Engineer: The surface this binder covers on its target, a dirigent protein from Pentapetalae, is made of loops, neighbouring strands and a short helical stretch. The binder has 63 residues and two helices.

Target: MSQKLCSILFLVFVISSFRPIQSRKYNPKKPCKRFSVHMHEILFDGNNAANATAAVAVNQTKLNSYGFGEFTVFNDKLTADSNLSSPSVGRGQGFYVFNMRTPGFNAWVGLSLVFNNSFKYKGTLTITGADLISQGTRDIPIVGGTGDFFMARGIATITTEFEGDTYFRLLIDVKLYEC

Starting binder: QKYMSPRNRHLKTELRISVREAYAKFEEKTKGMSPKDRQREKEKLQEEVAAMMQKVMREMRRS

The predicted pose of the binder on its target:
């Protein structure tokens, strides 16, 4: 078999072995699951250890004056309504690190929602990515889950509802598109 | 000292709120602007926010 003929047969085989990329046509769809929870963060201030749910683990760097590198770890109460005293439906646990290179407030977040027995779903969801805090309302991808959220994908829309010196309340609107 | 003083903590809270308000005013002001005009306004916003942050950092050091 000539070298040119072998080369032609190899190219034809390689090309014919590629499956065409199947174009996904999908209608804009409502989420297959949607719910909201409120996350209540109480930042440790040096004196409130009995009540705090979050603490700065690594102080900011001197890279800039915007807080670059400040790293906070949290394990915050989740409730079905906005009241901190309402029964827990689970915990929002993880960390955020401030990473502003320009003026403003931006973070990168790793957050899991861990639901307890009082919630209608059992399992966890993981929300991670850029948190554009200065915008007030921002989207962060839901990249997976466990239990009732097996292989979940979606969008968490996060709104800062209250902002105080040590207490923050976030509304987390969960929209799942792969359930 | 990992734990910020109550005064400095409050200054940072006020700063965060002021920055969010400046972003909200920018979004309202720039509705319907061309991308070029919106970018020009964003640069002004960033200068305003930088000035706010610098002022607060100076105030925090004064203690």
């Amino acid at each position: 078999m000539s070298q040119k003929l072998c080369s032609i047969l190899f190219l034809v085989f390689v090309i014919s072995s590629f499956r065409p990329i199947q174009s996904r046509k999908y209608n804009p769809k409502k989420p297959c699951k949607r719910f909201s929870v409120h996350m209540h963060e109480i930042l440790f201030d040096g004196n409130n250890a009995a009540n705090a749910t979050a603490a700065v683990a690594v102080n900011q760097t001197k890279l800039n004056s915007y807080g670059f590198g400040e790293f906070t770890v949290f394990n915050d109460k989740l409730t079905a309504d906005s009241n901190l005293s309402s029964p827990s439906v689970g915990r929002g646990q993880g960390f955020y690190v401030f990473n502003m290179r320009t003026p403003g407030f931006n973070a990168w977040v790793g957050l899991s929602l861990v639901f307890n027995n009082s919630f209608k779903y059992k399992g966890t969801l993981t929300i991670t990515g850029a948190d554009l805090i200065s915008q007030g309302t921002r989207d962060i991808p839901i990249v997976g889950g466990t239990g009732d959220f097996f292989m979940a994908r979606g969008i968490a829309t996060i709104t800062t509802e209250f902002e105080g010196d040590t207490y923050f309340r976030l509304l987390i609107d969960v929209k799942l598109y792969e359930c | 000292q990992k734990y910020m003083s109550p005064r400095n903590r409050h200054l940072k809270t006020e700063l965060r709120i002021s920055v969010r308000e400046a972003y909200a005013k920018f979004e309202e002001k720039t509705k319907g602007m061309s991308p070029k005009d919106r970018q020009r306004e964003k640069e002004k916003l960033q200068e305003e926010v930088a000035a706010m942050m610098q002022k607060v950092m100076r105030e925090m050091r004064r203690s």

How do they meet?

Analyst: The binder's first helix lies against target Phe105 and the acidic Glu163 and Asp165, while its second covers target Pro103 and Tyr66. The structures and binding effects here are all computed, so they are plausible estimates rather than measurements.

Engineer: What does R16L do in the first helix?

Analyst: The modelled interaction gets stronger, making this candidate the current lead. Binder Arg16 formed a salt bridge with target Glu163, hydrogen-bonded to the Gly164 backbone and touched Phe105 and Phe168. Leucine keeps only the packing against Phe105 and Glu163. Meanwhile, binder Lys12 gains a salt bridge with target Glu70, and binder Arg20 a hydrogen bond to the target's Ile133 backbone. A compact hydrophobic residue may suit the aromatic surface and let its neighbours settle.

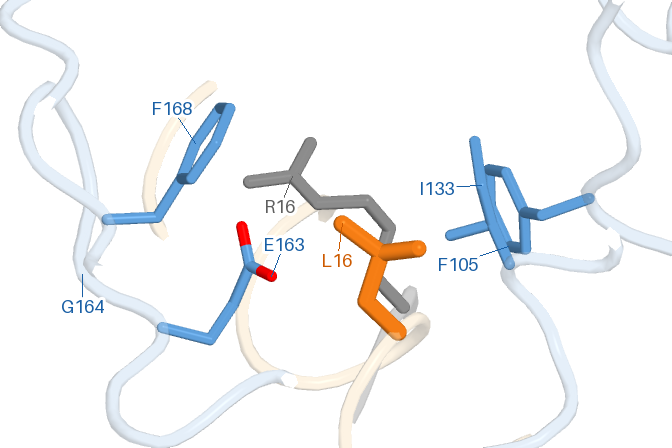
R16L near target Phe105, Glu163 and Gly164, with the old side chain gray, the new one orange and target residues blue. Each close-up shows one of several predicted models, with close polar atoms joined by dashes; the text follows the consensus of the predictions, so the two can differ.

Engineer: And Y23W, further along that helix?

Analyst: Predicted binding is about the same, so the swap is dropped. Tryptophan keeps tyrosine's contact with target Ser134 and reaches Gln135, but a larger ring apparently adds little against these polar residues.

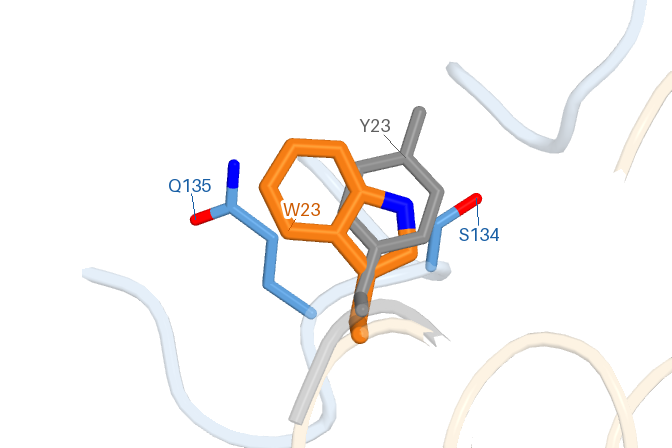
Y23W beside target Ser134 and Gln135.

Engineer: What about R9Q/Y23H?

Analyst: This candidate is predicted to bind more weakly. Binder Arg9, early in the first helix, paired with target Asp45 and lay against Asp165 and Thr166, whereas glutamine hardly reaches them. Binder His23 touches target Ser134 and Gln135. Losing a positive charge beside two aspartates is a plausible cause, though the swaps come together.

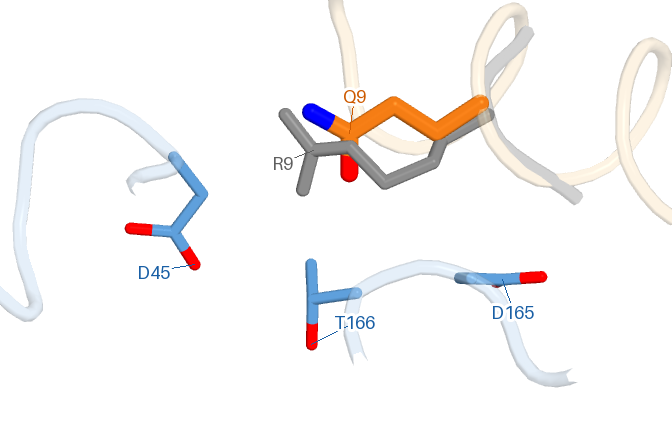
R9Q beside target Asp45, Asp165 and Thr166.

Engineer: How does L16F/R20Y fare?

Analyst: The modelled interaction gets far weaker, and the binder has no reliable placement. In the current lead, Leu16 rests on target Phe105, while binder Arg20 bonds to target Glu163 and Ile133. Two aromatic rings may crowd this area, and tyrosine cannot keep the salt bridge.

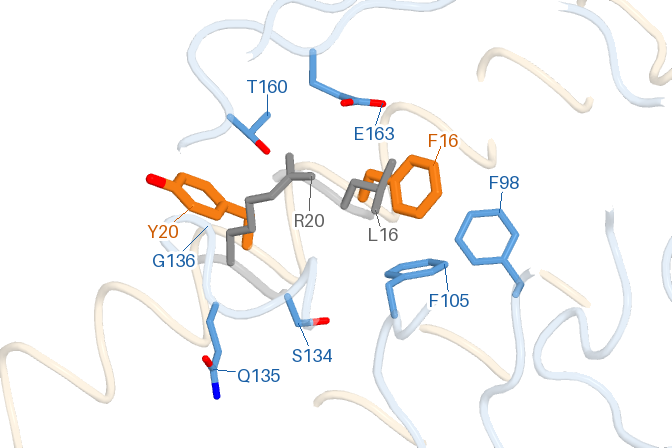
L16F/R20Y with target residues including Phe105, Ser134 and Glu163.

Engineer: And L16A/R20A at the same positions?

Analyst: Again the prediction is much weaker binding, with no dependable bound arrangement. Alanines are too short to supply the former packing or salt bridge. Both candidates remove Leu16 and Arg20 from the binder, so neither separates their contributions.

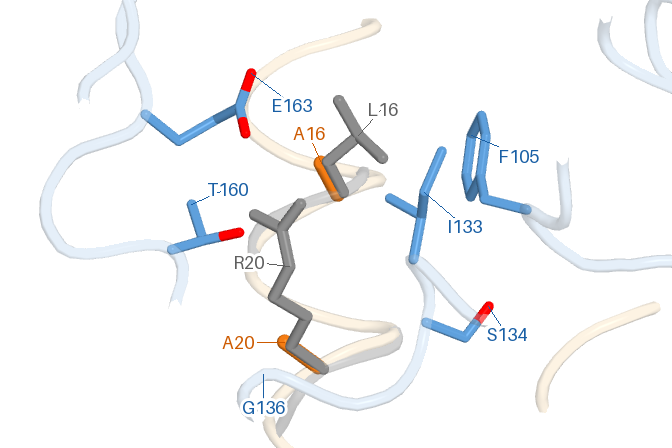
L16A/R20A laid onto the earlier design's pose, near target Phe105, Ile133 and Glu163.

Engineer: What happens with K12R/V49M, one swap in each helix?

Analyst: It is predicted to bind more tightly and becomes the current lead. Binder Arg12 keeps the salt bridge with target Glu70, and binder Met49 extends valine's contact with target Pro103 to Gly104. Binder Tyr23 also gains a hydrogen bond to target Gln135. The longer methionine may cover the loop better, but neither swap can take the credit alone.

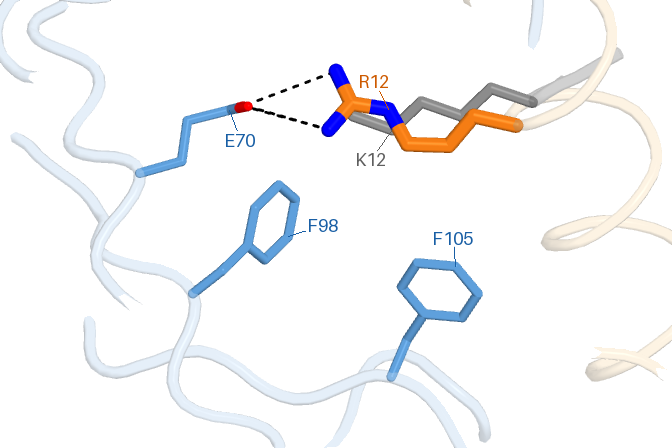
K12R beside target Glu70, Phe98 and Phe105.

Engineer: What comes of Y23W/M53Q?

Analyst: The modelled interaction weakens. Tryptophan loses the hydrogen bond to target Gln135. In the binder's second helix, Met53 nestled against target Tyr66, Pro103 and Gly104; glutamine keeps Pro103 and bonds to the Gly104 backbone but leaves Tyr66. Since Y23W alone was neutral on the previous lead, suspicion falls on the lost hydrophobic packing.

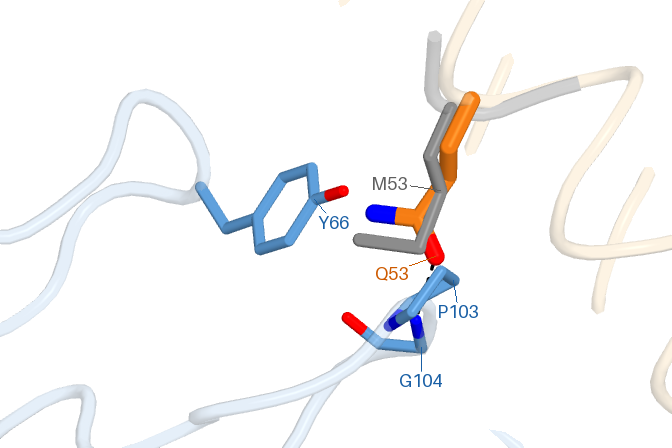
M53Q beside target Tyr66, Pro103 and Gly104.

Engineer: And Y23R/Q54R?

Analyst: That pair is expected to bind far more weakly. Binder Arg23 hydrogen-bonds to target Ser134 instead of Gln135, while position 54, in the second helix, makes no lasting contact before or after. Binder Ile17 loses touch with target Glu163, as does binder Met49 with target Gly104. The added charges might disturb the fit, but the contacts don't clearly explain so large a drop.

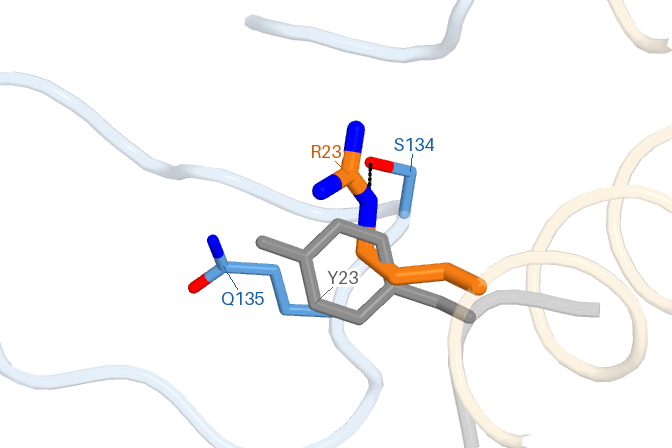
Y23R beside target Ser134 and Gln135.

Engineer: What does Q1N do at the binder's tip?

Analyst: It leaves the modelled interaction essentially unchanged, and the current lead stays. Neither amide side chain holds a steady contact with the target from this loop.

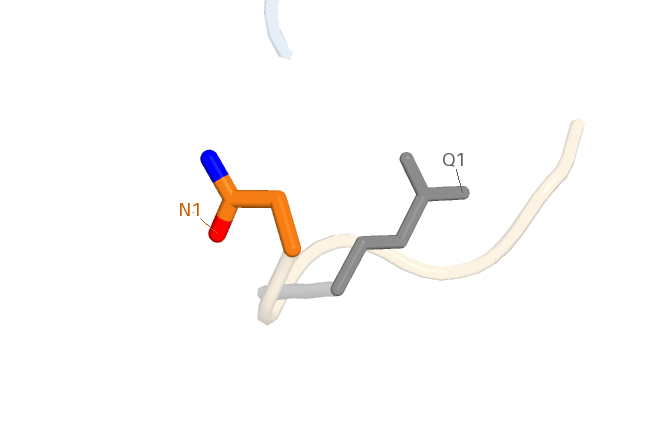
Q1N, with no target residue close enough to be drawn.

Engineer: How about Q46M in the second helix?

Analyst: Tighter binding is predicted, so this becomes the current lead. Glutamine only grazed target Pro103, while methionine packs against it, probably because a flexible nonpolar chain suits the proline ring. Binder Lys2 also picks up contacts with target Val56 and Ala57.

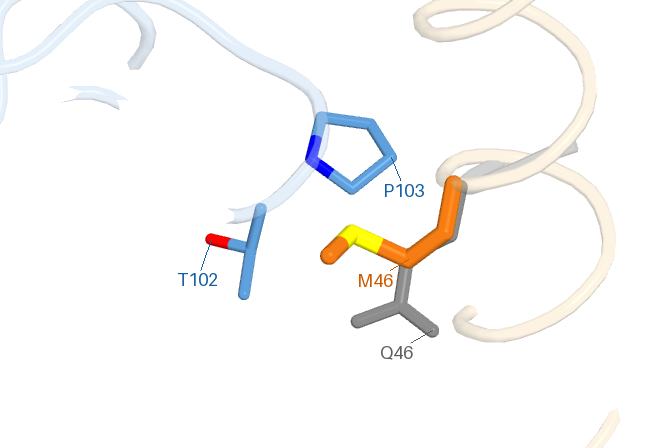
Q46M beside target Thr102 and Pro103.

Engineer: And R12W?

Analyst: The modelled interaction becomes much weaker. Binder Arg12 paired with target Glu70, hydrogen-bonded to Tyr66 and touched Phe105. Tryptophan lies against target Phe98 and Phe105 but loses both polar bonds, and the binder's first two residues lose their contacts. Lysine and arginine both make the salt bridge, suggesting that positive charge matters here.

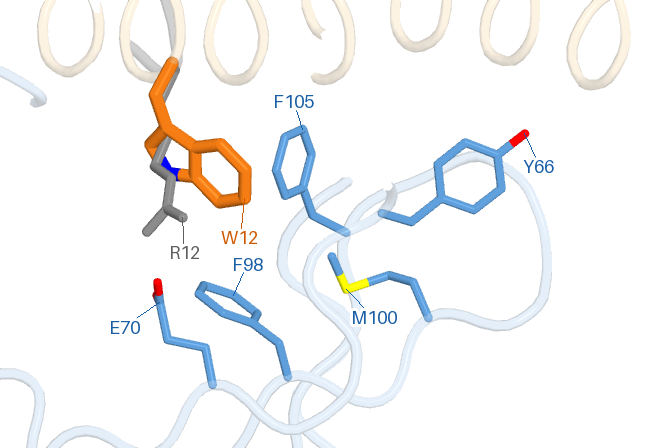
R12W among target Tyr66, Glu70, Phe98 and Phe105.

Engineer: What about A50G in the second helix?

Analyst: There is no real change in predicted binding, so alanine stays. Its methyl group rests on target Pro103, whereas glycine only brushes Pro103 and Tyr66. That small contact seems dispensable.

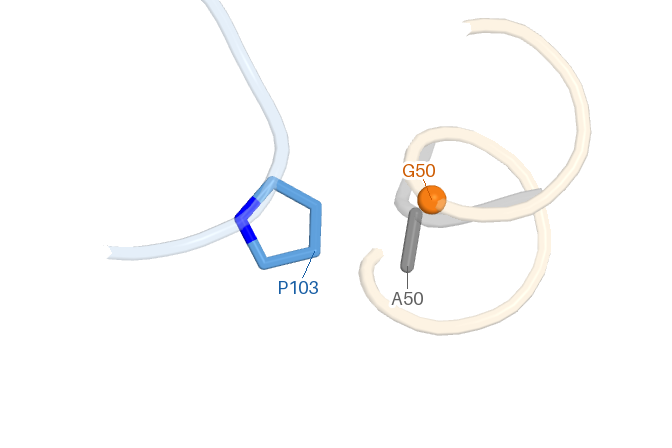
A50G beside target Pro103.

Engineer: How does R20H do?

Analyst: It is predicted to bind far more weakly. Histidine keeps the bond to the target's Ile133 backbone and the packing on Ser134, Gly136 and Thr160, but the Glu163 salt bridge becomes a hydrogen bond. The binder shifts, and its first two residues lose their contacts. Shorter and mostly neutral, histidine probably cannot replace arginine's reach and charge.

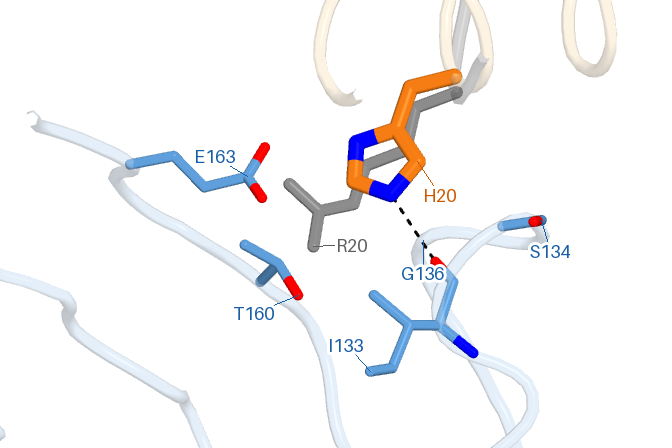
R20H among target Ile133, Ser134, Thr160 and Glu163.

Engineer: And Y23H by itself?

Analyst: The modelled interaction holds about level, and tyrosine stays. Histidine still touches target Ser134 and Gln135 without the hydrogen bond, so that bond appears to matter little. This also points toward R9Q as the cost in R9Q/Y23H, although the lead was different then.

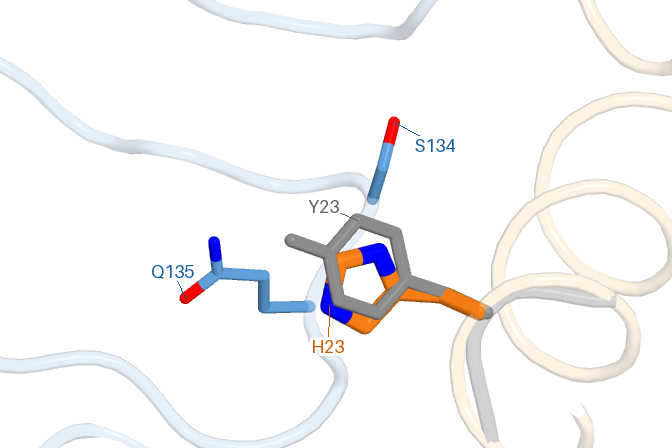
Y23H beside target Ser134 and Gln135.

Engineer: What does L15P do?

Analyst: Predicted binding gets far weaker, with no trustworthy pose. Binder Leu15 sat against target Tyr66 and Phe105. Proline lacks both leucine's reach and the backbone hydrogen that a helix uses for bonding, so it may remove packing and distort the first helix.

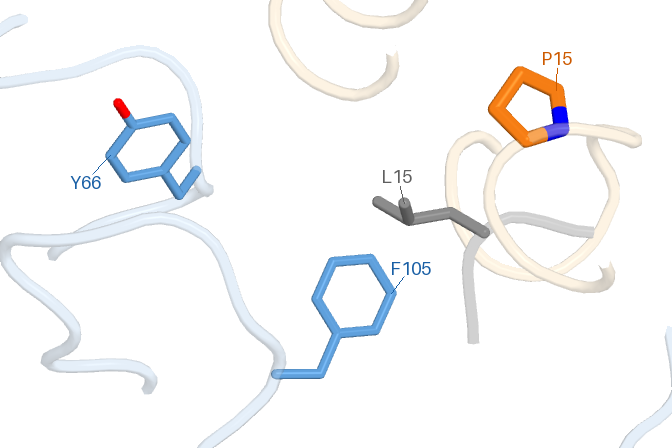
L15P beside target Tyr66 and Phe105.

Engineer: Which candidate is best overall?

Analyst: The one carrying K12R/R16L/Q46M/V49M, which is predicted to bind far more tightly than the starting binder.

Final binder: QKYMSPRNRHLRTELLISVREAYAKFEEKTKGMSPKDRQREKEKLMEEMAAMMQKVMREMRRS

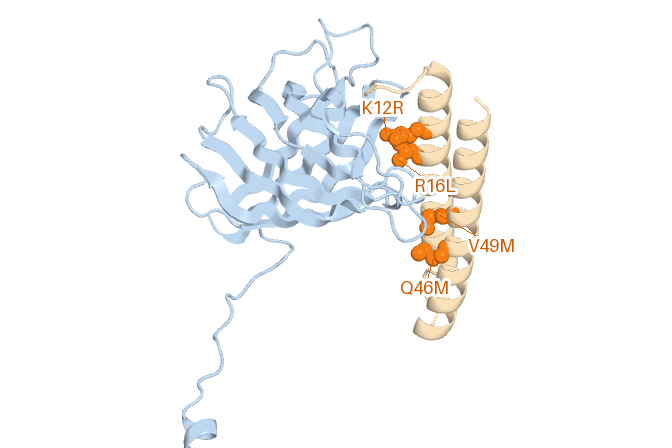
The final complex, with the target pale blue, the binder pale orange and the side chains of K12R/R16L/Q46M/V49M as orange spheres.

Engineer: So what does this target want from a binder?

Analyst: The predictions favor a first helix with leucines at 15 and 16 against target Phe105, flanked by long, positive side chains at 12 and 20 that reach target Glu70 and Glu163. Binder Arg9 probably helps near the target's aspartates. On the second helix, they favor methionines around target Pro103, most clearly at binder position 46, with the evidence for 49 and 53 coming from paired swaps. Binder position 23 accepts several aromatic rings, and 50 tolerates alanine or glycine.

They argue against giving up the salt bridges at 12 or 20, putting proline at 15, making 16 and 20 both aromatic or both alanine, placing arginines at 23 and 54 together and, less certainly, making 53 polar.